# Side-chain choices in a minibinder for ribonuclease P protein

The surface this binder covers on the ribonuclease P protein component from Ignavibacteria is a largely hydrophobic stretch of β-sheet, bordered on one side by a helix with aromatic side chains and on the other by serines and lysines. The binder is a helical protein of 66 residues that meets this surface with helices 1, 2 and 4.

Target sequence: MKRFSFGKNERIKEKKLFEELYTSGKVSISNNKKIKAVHFLIESADVVFPKVAVAVSKKAGNAFWRNRIKRLLREAYRLNKLPVSSFCIEKKKQLFIVFSPFLLNQKDHKTIGLLDIMPGVQEILSAIIRNDEK

Starting binder sequence: SKEEIIESFLDDTIDTDDEDAAFILFVMLYKFIDGDEEKTKEALKKIGKKNPEKAEKFKKQFKAFQ

This is the structural model for those sequences.
């Protein structure tokens, strides 16, 4: 997948997604301060799997480190997606979420693995479900 | 502190070359400050000092949503 590309047919959908982020987006920072995200939920008659993207600043590290963070974020999502995916289908809501490292960089976190990333991702996904049920 | 968090969001936004990702990071900042108009203008000024084109694109996009 390209960094943050929606493909050629997605430009109209991209404008709607950016408008929805502006209008109803909610920002989250994990308690351990390693992960941040923005998401929205929108009513949908035709629910598809959640749309997930990652964003990593160039100042976070070199290309190898940044690509590793992107892979870890996507993997943490894939390993934890079932509850939120089921929630979206049940409630007829389309989720869009962007994950980004927060206060993580190569200088301060030379060695980083899935266990550093996954708790924050789990926390954010669980909060989305919990907050909407209230 | 909140000021340190805001500065971290700003740095990430300025230092992200992908236009879509940078815009999303700016929206994260906007939501973190609860859409405060004065803080948003301040952030756009700081972005504009480093990258005037990026700041103008963000301004135009926000106007289009209003």
């Amino acid at each position: 997948m390209k960094r943050f590309s929606f493909g050629k047919n997605e430009r109209i959908k991209e404008k709607k997604l950016f408008e929805e982020l502006y209008t109803s987006g909610k920002v989250s920072i994990s308690n351990n301060k390693k992960i941040k995200a923005v998401h929205f939920l929108i009513e949908s008659a035709d629910v598809v799997f959640p749309k997930v993207a990652v964003a990593v600043s160039k100042k976070a590290g070199n290309a190898f480190w940044r690509n590793r963070i992107k892979r870890l974020l996507r993997e943490a999502y894939r390993l934890n997606k079932l509850p939120v995916s089921s929630f979206c289908i049940e409630k007829k809501k389309q989720l869009f979420i962007v994950f980004s490292p927060f206060l993580l960089n190569q200088k301060d976190h030379k060695t980083i693995g899935l266990l550093d990333i996954m708790p924050g991702v789990q926390e954010i996904l669980s909060a989305i479900i919990r907050n909407d049920e209230k | 502190s909140k000021e340190e968090i805001i500065e971290s969001f700003l740095d990430d936004t300025i230092d992200t070359d992908d236009e879509d990702a940078a815009f999303i990071l700016f929206v994260m900042l906007y939501k973190f400050i609860d859409g405060d108009e004065e803080k948003t203008k301040e952030a756009l000024k700081k972005i504009g000092k480093k990258n005037p084109e990026k700041a103008e694109k963000f301004k135009k996009q926000f106007k289009a949503f209003q």

Every structure here, and every gain, loss or lack of change, is estimated by computation rather than measured. Each trial alters the current lead, meaning the best design so far, and is compared with it.

## Trial 1: I24L

The substitution I24L, in helix 2, is predicted to improve binding. Binder Ile24 rests against target Phe4, Phe18 and Val98; leucine gives up Phe18 and reaches Leu21 and Phe40. The whole binder shifts, so that its Ser8 gains a hydrogen bond to target Lys36 while its Asp15 loses a backbone hydrogen bond to target Lys58.

Leucine branches one carbon farther from the backbone than isoleucine, which may let it settle better between the target's helix and sheet, although the shift makes a purely local explanation uncertain. This variant becomes the current lead.

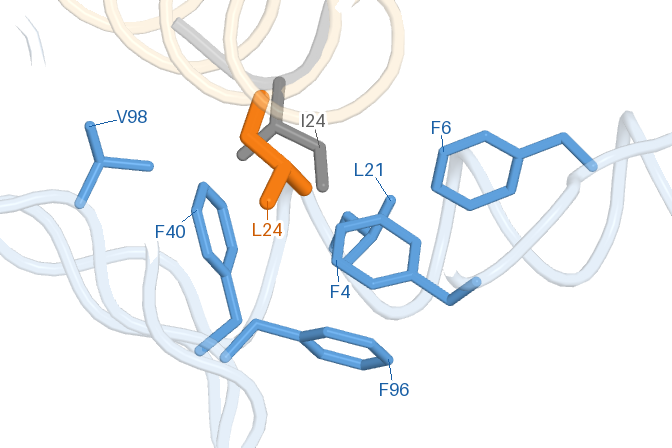
I24L among target Phe4, Leu21, Phe40 and Val98, with the old binder laid onto the new pose, the old side chain gray, the new one orange and target residues blue. Only one of the repeated predictions is pictured each time, with dashes for its possible hydrogen bonds; the description keeps to bonds found in a majority of the models.

## Trial 2: F9I

With F9I in helix 1, the design is more likely to bind, by the model. Binder Phe9 spans target Val27, Lys36 and Val38, whereas isoleucine touches only Val38. Elsewhere, binder Glu7 gains a salt bridge to target Lys59 and binder Val27 meets target Phe40, while binder Leu24 loses target Phe4 and Val98. Removing the bulky ring may help the helices seat against the sheet, even though position 9 itself touches less. F9I is carried forward.

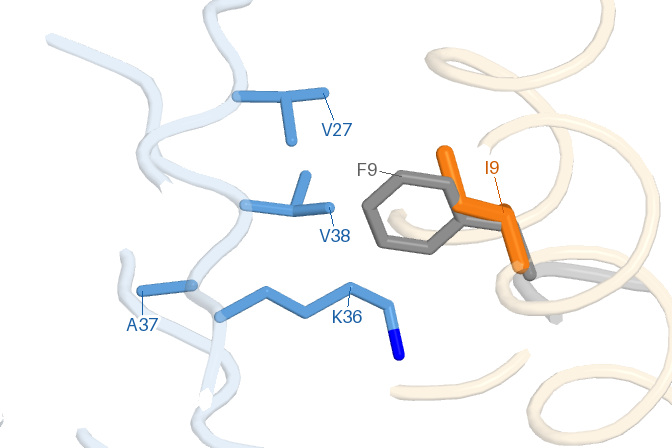
F9I beside target Val27, Lys36 and Val38.

## Trial 3: F58H

F58H, in helix 4, is predicted to impair binding. Neither binder Phe58 nor its replacement makes lasting contact with the target. Other contacts change in both directions: binder Phe62 loses target Phe18, for example, while binder Phe65 gains target Tyr22. These do not explain the result, though a more polar ring might disturb the binder's own packing. Phenylalanine stays.

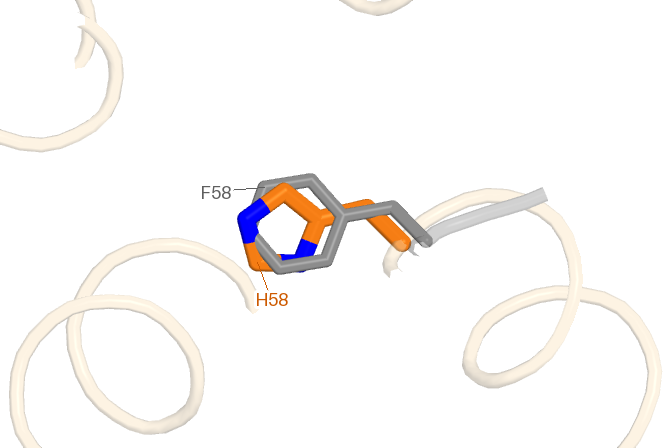
F58H, with no target residue close enough to be drawn.

## Trial 4: D15I

Predicted binding is about the same after D15I in helix 1. Binder Asp15 hydrogen-bonds to target Ser57 and the backbone of Lys58, while isoleucine merely leans on Lys58. Such bonds may bring little net benefit, since polar groups must give up water to form them. The current lead is unchanged.

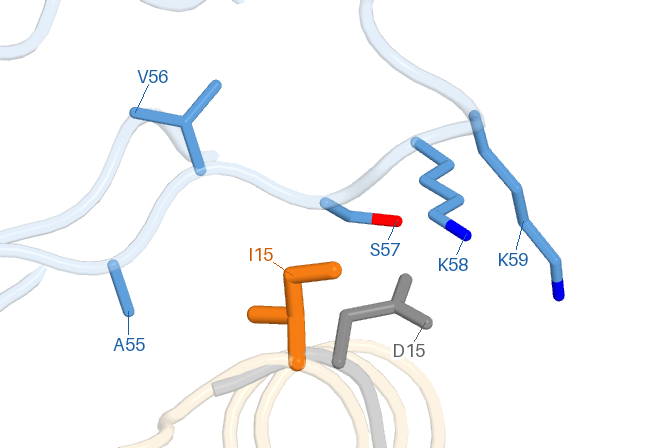
D15I near target Ser57, Lys58 and Lys59.

## Trial 5: D11E

The helix 1 substitution D11E is level with the current lead by the score. Glutamate keeps the aspartate's charge and its salt bridge to target Lys59, whose flexible side chain presumably accommodates the extra length. Binder Glu7 loses its own bridge to that lysine, and binder Asp15 its hydrogen bond to target Ser57, at no evident cost. Asp11 is retained.

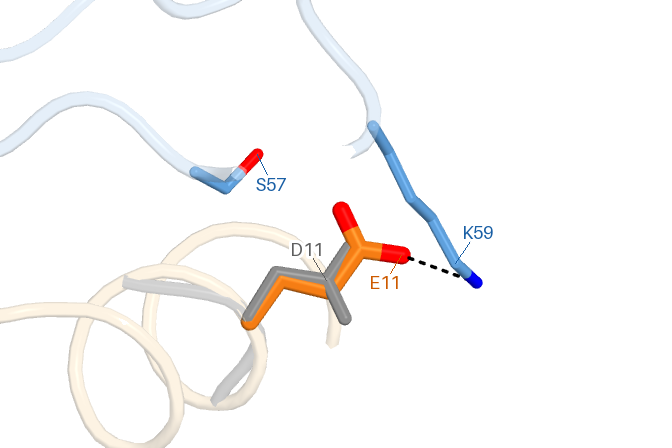
D11E with target Ser57 and Lys59.

## Trial 6: D12L and D15Q

A design carrying D12L and D15Q, both in helix 1, is predicted to bind worse. Binder Asp12 forms a salt bridge with target Lys36 and a hydrogen bond with Ser100. Leucine makes neither, lying instead against target Ala55, Val56, Ser57 and Ser100. Binder Gln15 keeps the bond to the backbone of target Lys58 but loses Ser57, and binder Ile9 leaves target Val38.

Position 15 tolerates a change in trial 4, so suspicion falls on a bulky hydrophobic group in the polar surroundings of position 12. The pair does not isolate that effect, and neither substitution is kept.

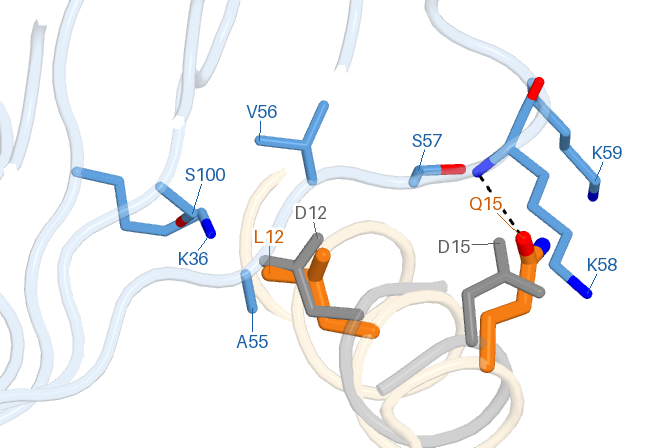
D12L and D15Q among target Lys36, Ala55, Ser57, Lys58 and Ser100.

## Trial 7: D11Y and L25K

Combining D11Y in helix 1 with L25K in helix 2 makes the design far less likely to bind, by the model. Binder Tyr11 still touches target Lys59 but cannot form the salt bridge. Binder Leu25 sits on target Val38 and Val98; lysine keeps Val98 and hydrogen-bonds to Ser100, but brings its positive charge close to target Lys36.

Placing a charge on a hydrophobic sheet beside a like charge is the more plausible cause, although the tyrosine may contribute. The current lead stands.

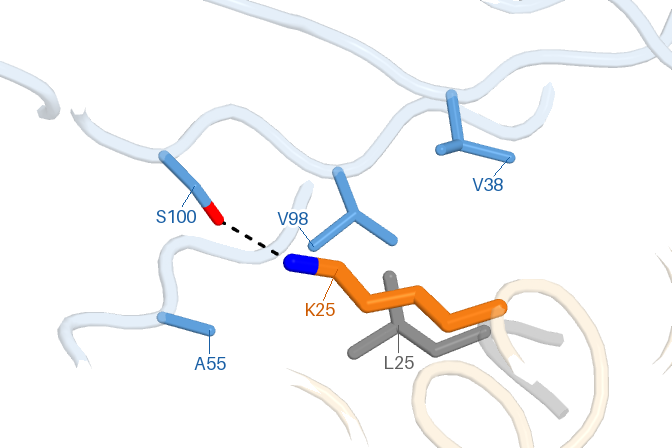
L25K against target Val38, Ala55, Val98 and Ser100.

## Trial 8: F23M

F23M, in helix 2, has little effect on predicted binding. The ring of binder Phe23 touches target Phe6, while the more flexible methionine finds no consistent partner. That aromatic contact appears dispensable, but the substitution offers no advantage and is not adopted.

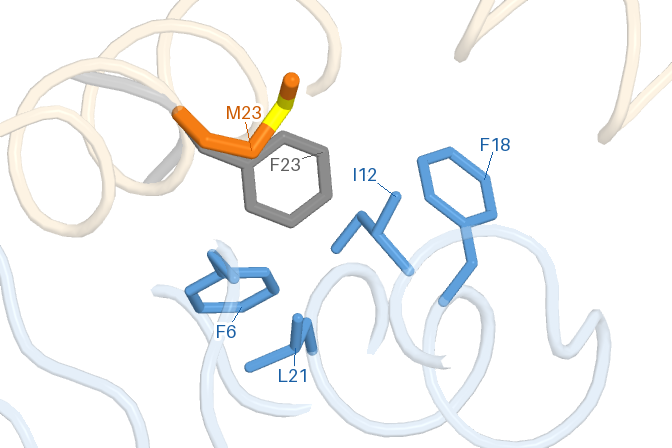
F23M near target Phe6, Ile12, Phe18 and Leu21.

## Trial 9: I9M

By the model, I9M in helix 1 leaves the design about as likely to bind. The side chain exchanges target Val38 for target Val27, apparently an even trade between similar hydrophobic partners. The binder keeps Ile9.

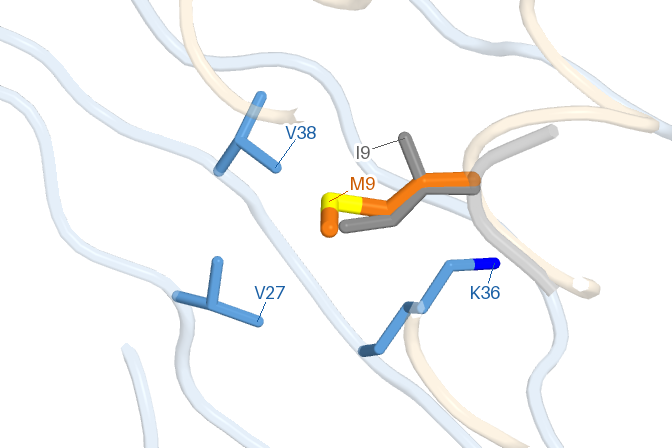
I9M beside target Val27, Lys36 and Val38.

## Trial 10: D12A and F32D

Together, D12A in helix 1 and F32D in helix 2 leave predicted binding essentially unchanged. Alanine loses the salt bridge to target Lys36 and the hydrogen bond to Ser100. Binder Asp32 only grazes target Val27, where phenylalanine rests firmly. Meanwhile, binder Leu24 regains target Phe4 and Val98, which may offset these losses.

The polar bonds of binder Asp12 are therefore not essential in this combination, suggesting that added bulk matters more than lost charge in trial 6. Neither substitution is carried forward.

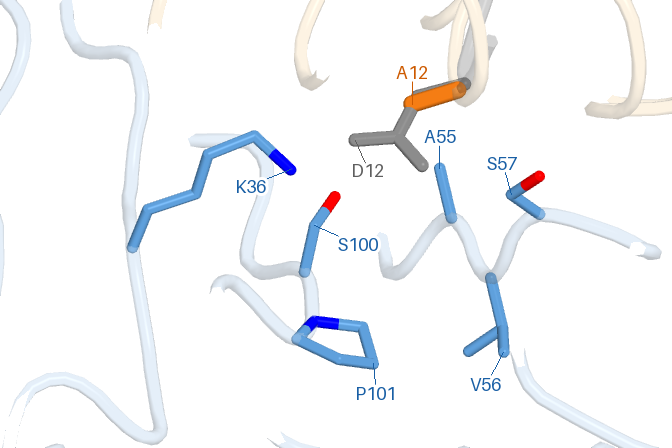
D12A among target Lys36, Ala55, Ser57 and Ser100.

## Trial 11: D12Y and K31V

The variant with D12Y in helix 1 and K31V in helix 2 is far inferior by the score. It cannot be placed reliably on the target, so its new contacts are unknown. In the current lead, binder Lys31 lies along target Tyr22 and hydrogen-bonds to the backbone of Tyr22, Thr23 and Gly25, at the end of a helix.

Valine cannot make those side-chain bonds, and tyrosine may be too large for the space binder Asp12 occupies by target Lys36, Ala55 and Ser100. Either or both could be responsible, and both are dropped.

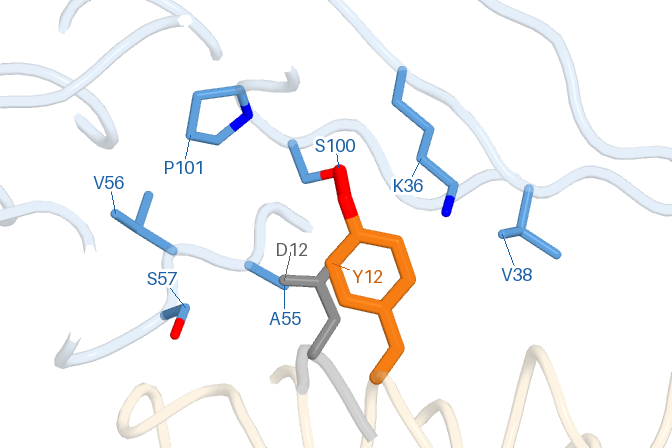
D12Y with target Lys36, Ala55, Ser57 and Ser100.

## Trial 12: D34E

D34E, in a binder loop, is predicted to bind about as well as the current lead. Both acids only brush target Tyr22, so a little extra length at this peripheral position probably has little to act on. Asp34 remains in the binder.

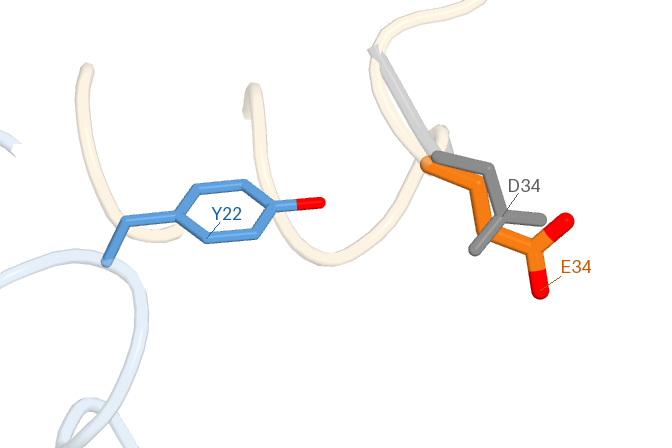
D34E near target Tyr22.

## Trial 13: F32L and F62V

Pairing F32L in helix 2 with F62V in helix 4 gives a design that is superior by the score. Binder Leu32 preserves the contact with target Val27, while binder Val62 gives up the ring's contact with target Phe18. Elsewhere, binder Asp12 gains a hydrogen bond to the backbone of target Ser57, and binder Phe23 and Leu24 reach target Leu21 and Val98, respectively. Binder Glu7 loses its bridge to target Lys59.

Smaller side chains may let the rest of the interface settle closer, but neither substitution can be credited alone. Both enter the current lead.

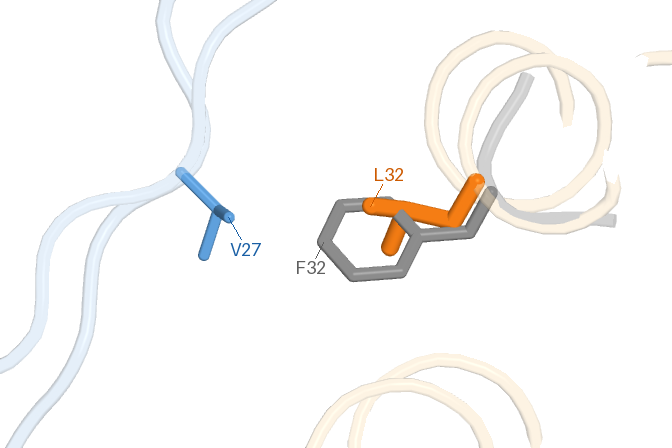
F32L beside target Val27.

## Trial 14: D20I

D20I, in helix 2, makes no clear difference to predicted binding. Binder Asp20 touches target Phe4 and hydrogen-bonds to its backbone, whereas isoleucine makes only glancing contact with target Met1. The target's N-terminal loop may be too mobile for these contacts to count for much. The substitution is set aside.

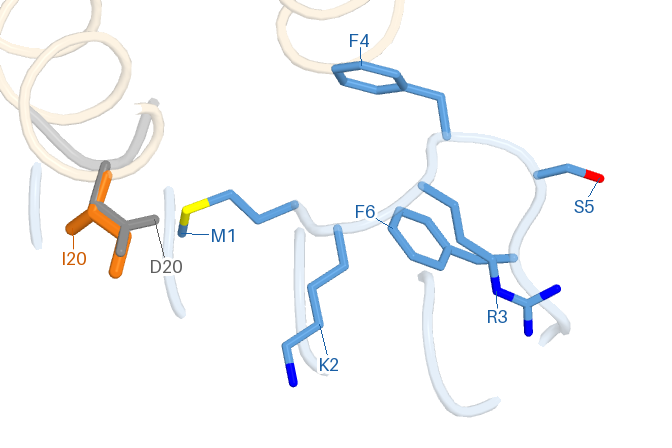
D20I alongside target Met1 through Phe6.

## Trial 15: F65Y

By the score, F65Y in helix 4 ties with the current lead. Binder Phe65 lies against target Phe18, Glu19 and Tyr22. Tyrosine keeps Phe18 and Glu19, but its hydroxyl gains no hydrogen bond to the target, and binder Val27 loses target Phe40. Either ring seems adequate here, and phenylalanine stays.

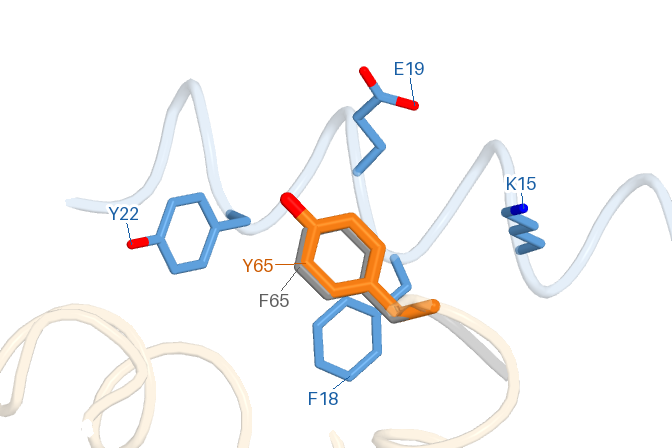
F65Y against target Lys15, Phe18, Glu19 and Tyr22.

## Trial 16: L24F

With L24F in helix 2, predicted binding holds steady. Like leucine, phenylalanine reaches target Leu21, Phe40 and Phe96, although it loses Val98, and binder Val27 parts from target Phe40. This fits the inference from trial 1 that the pocket suits a hydrophobic side chain branching farther from the backbone. The binder retains Leu24.

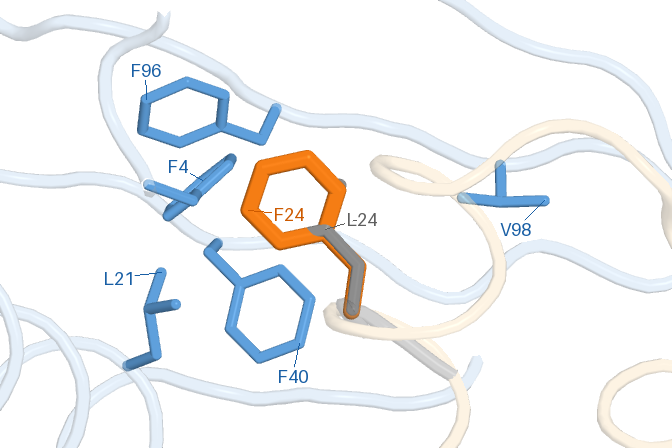
L24F among target Leu21, Phe40, Phe96 and Val98.

## Trial 17: I9T and Q61A

I9T in helix 1 and Q61A in helix 4 are jointly neutral for predicted binding. Threonine replaces isoleucine's contact on target Val38 with a hydrogen bond to target Lys36. Binder Ser8 loses its hold on that lysine, and binder Asp12 its bond to the backbone of target Ser57, so gains and losses may cancel. Alanine still touches target Phe18, as glutamine does. Neither substitution is kept.

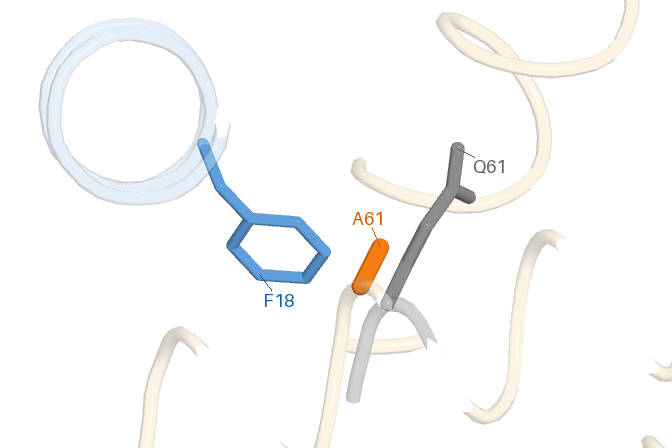
Q61A beside target Phe18.

## Trial 18: M28E

The helix 2 substitution M28E leaves the design no more or less likely to bind, by the model. Glutamate keeps methionine's contacts with target Gly25, Lys26 and Val38 and adds a hydrogen bond to the Lys26 backbone. That polar partner may repay the cost of bringing a charge into the interface. Binder Asp20 and Ala21 also gain contacts with the target's N-terminal loop, while binder Val27 loses target Phe40. Methionine is retained.

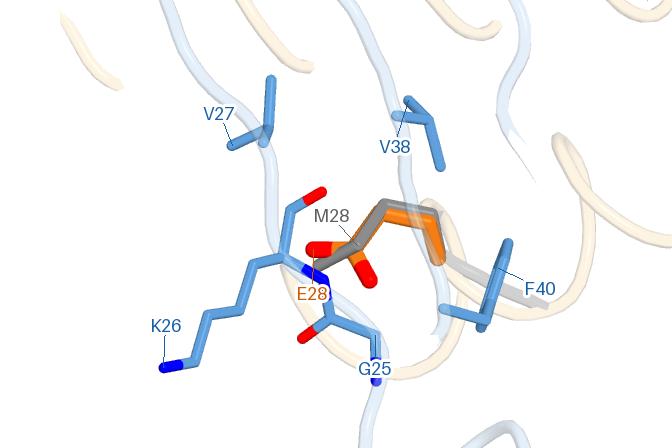
M28E near target Gly25, Lys26, Val27, Val38 and Phe40.

## The final design and what the target wants

The best design overall comes from trial 13. It carries F9I, I24L, F32L and F62V and is predicted to bind far better than the start.

Final binder sequence: SKEEIIESILDDTIDTDDEDAAFLLFVMLYKLIDGDEEKTKEALKKIGKKNPEKAEKFKKQVKAFQ

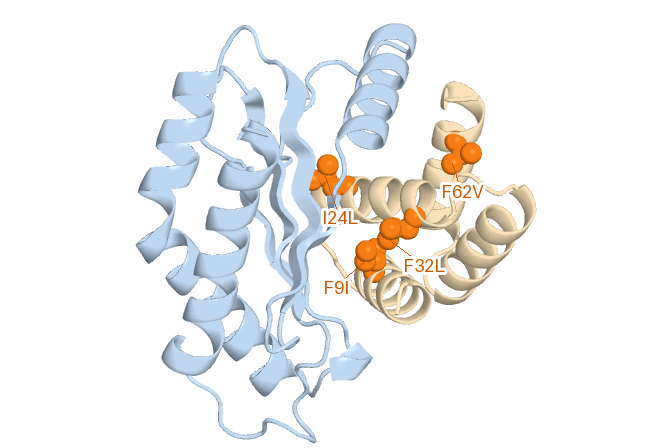
The final complex, with the target pale blue, the binder pale orange and side chains that differ from the start as orange spheres.

The predictions favor a hydrophobic center on binder helix 2: leucine or phenylalanine at position 24, reaching target Leu21, Phe40 and Phe96, and leucine at 25, over target Val38 and Val98. Binder Val27, Tyr30 and an aromatic ring at 65 cover the target helix around Phe18 and Tyr22. Around this center, larger is not necessarily better. Isoleucine is preferred to phenylalanine at binder position 9, where methionine also serves, and Leu32 with Val62 is preferred to a pair of phenylalanines.

At the polar borders, the favored design keeps binder Asp12 near target Lys36 and Ser100, and binder Lys31 against the backbone at the end of the target helix. Binder positions 15, 20, 23 and 28 accept quite different side chains, and 11 and 34 accept a longer acid, with little predicted effect.

The predictions argue against histidine at binder position 58, even though it makes no lasting target contact. They also suggest avoiding bulk at 12, a positive charge at 25 and loss of the lysine at 31, although each of these cautions rests on paired substitutions.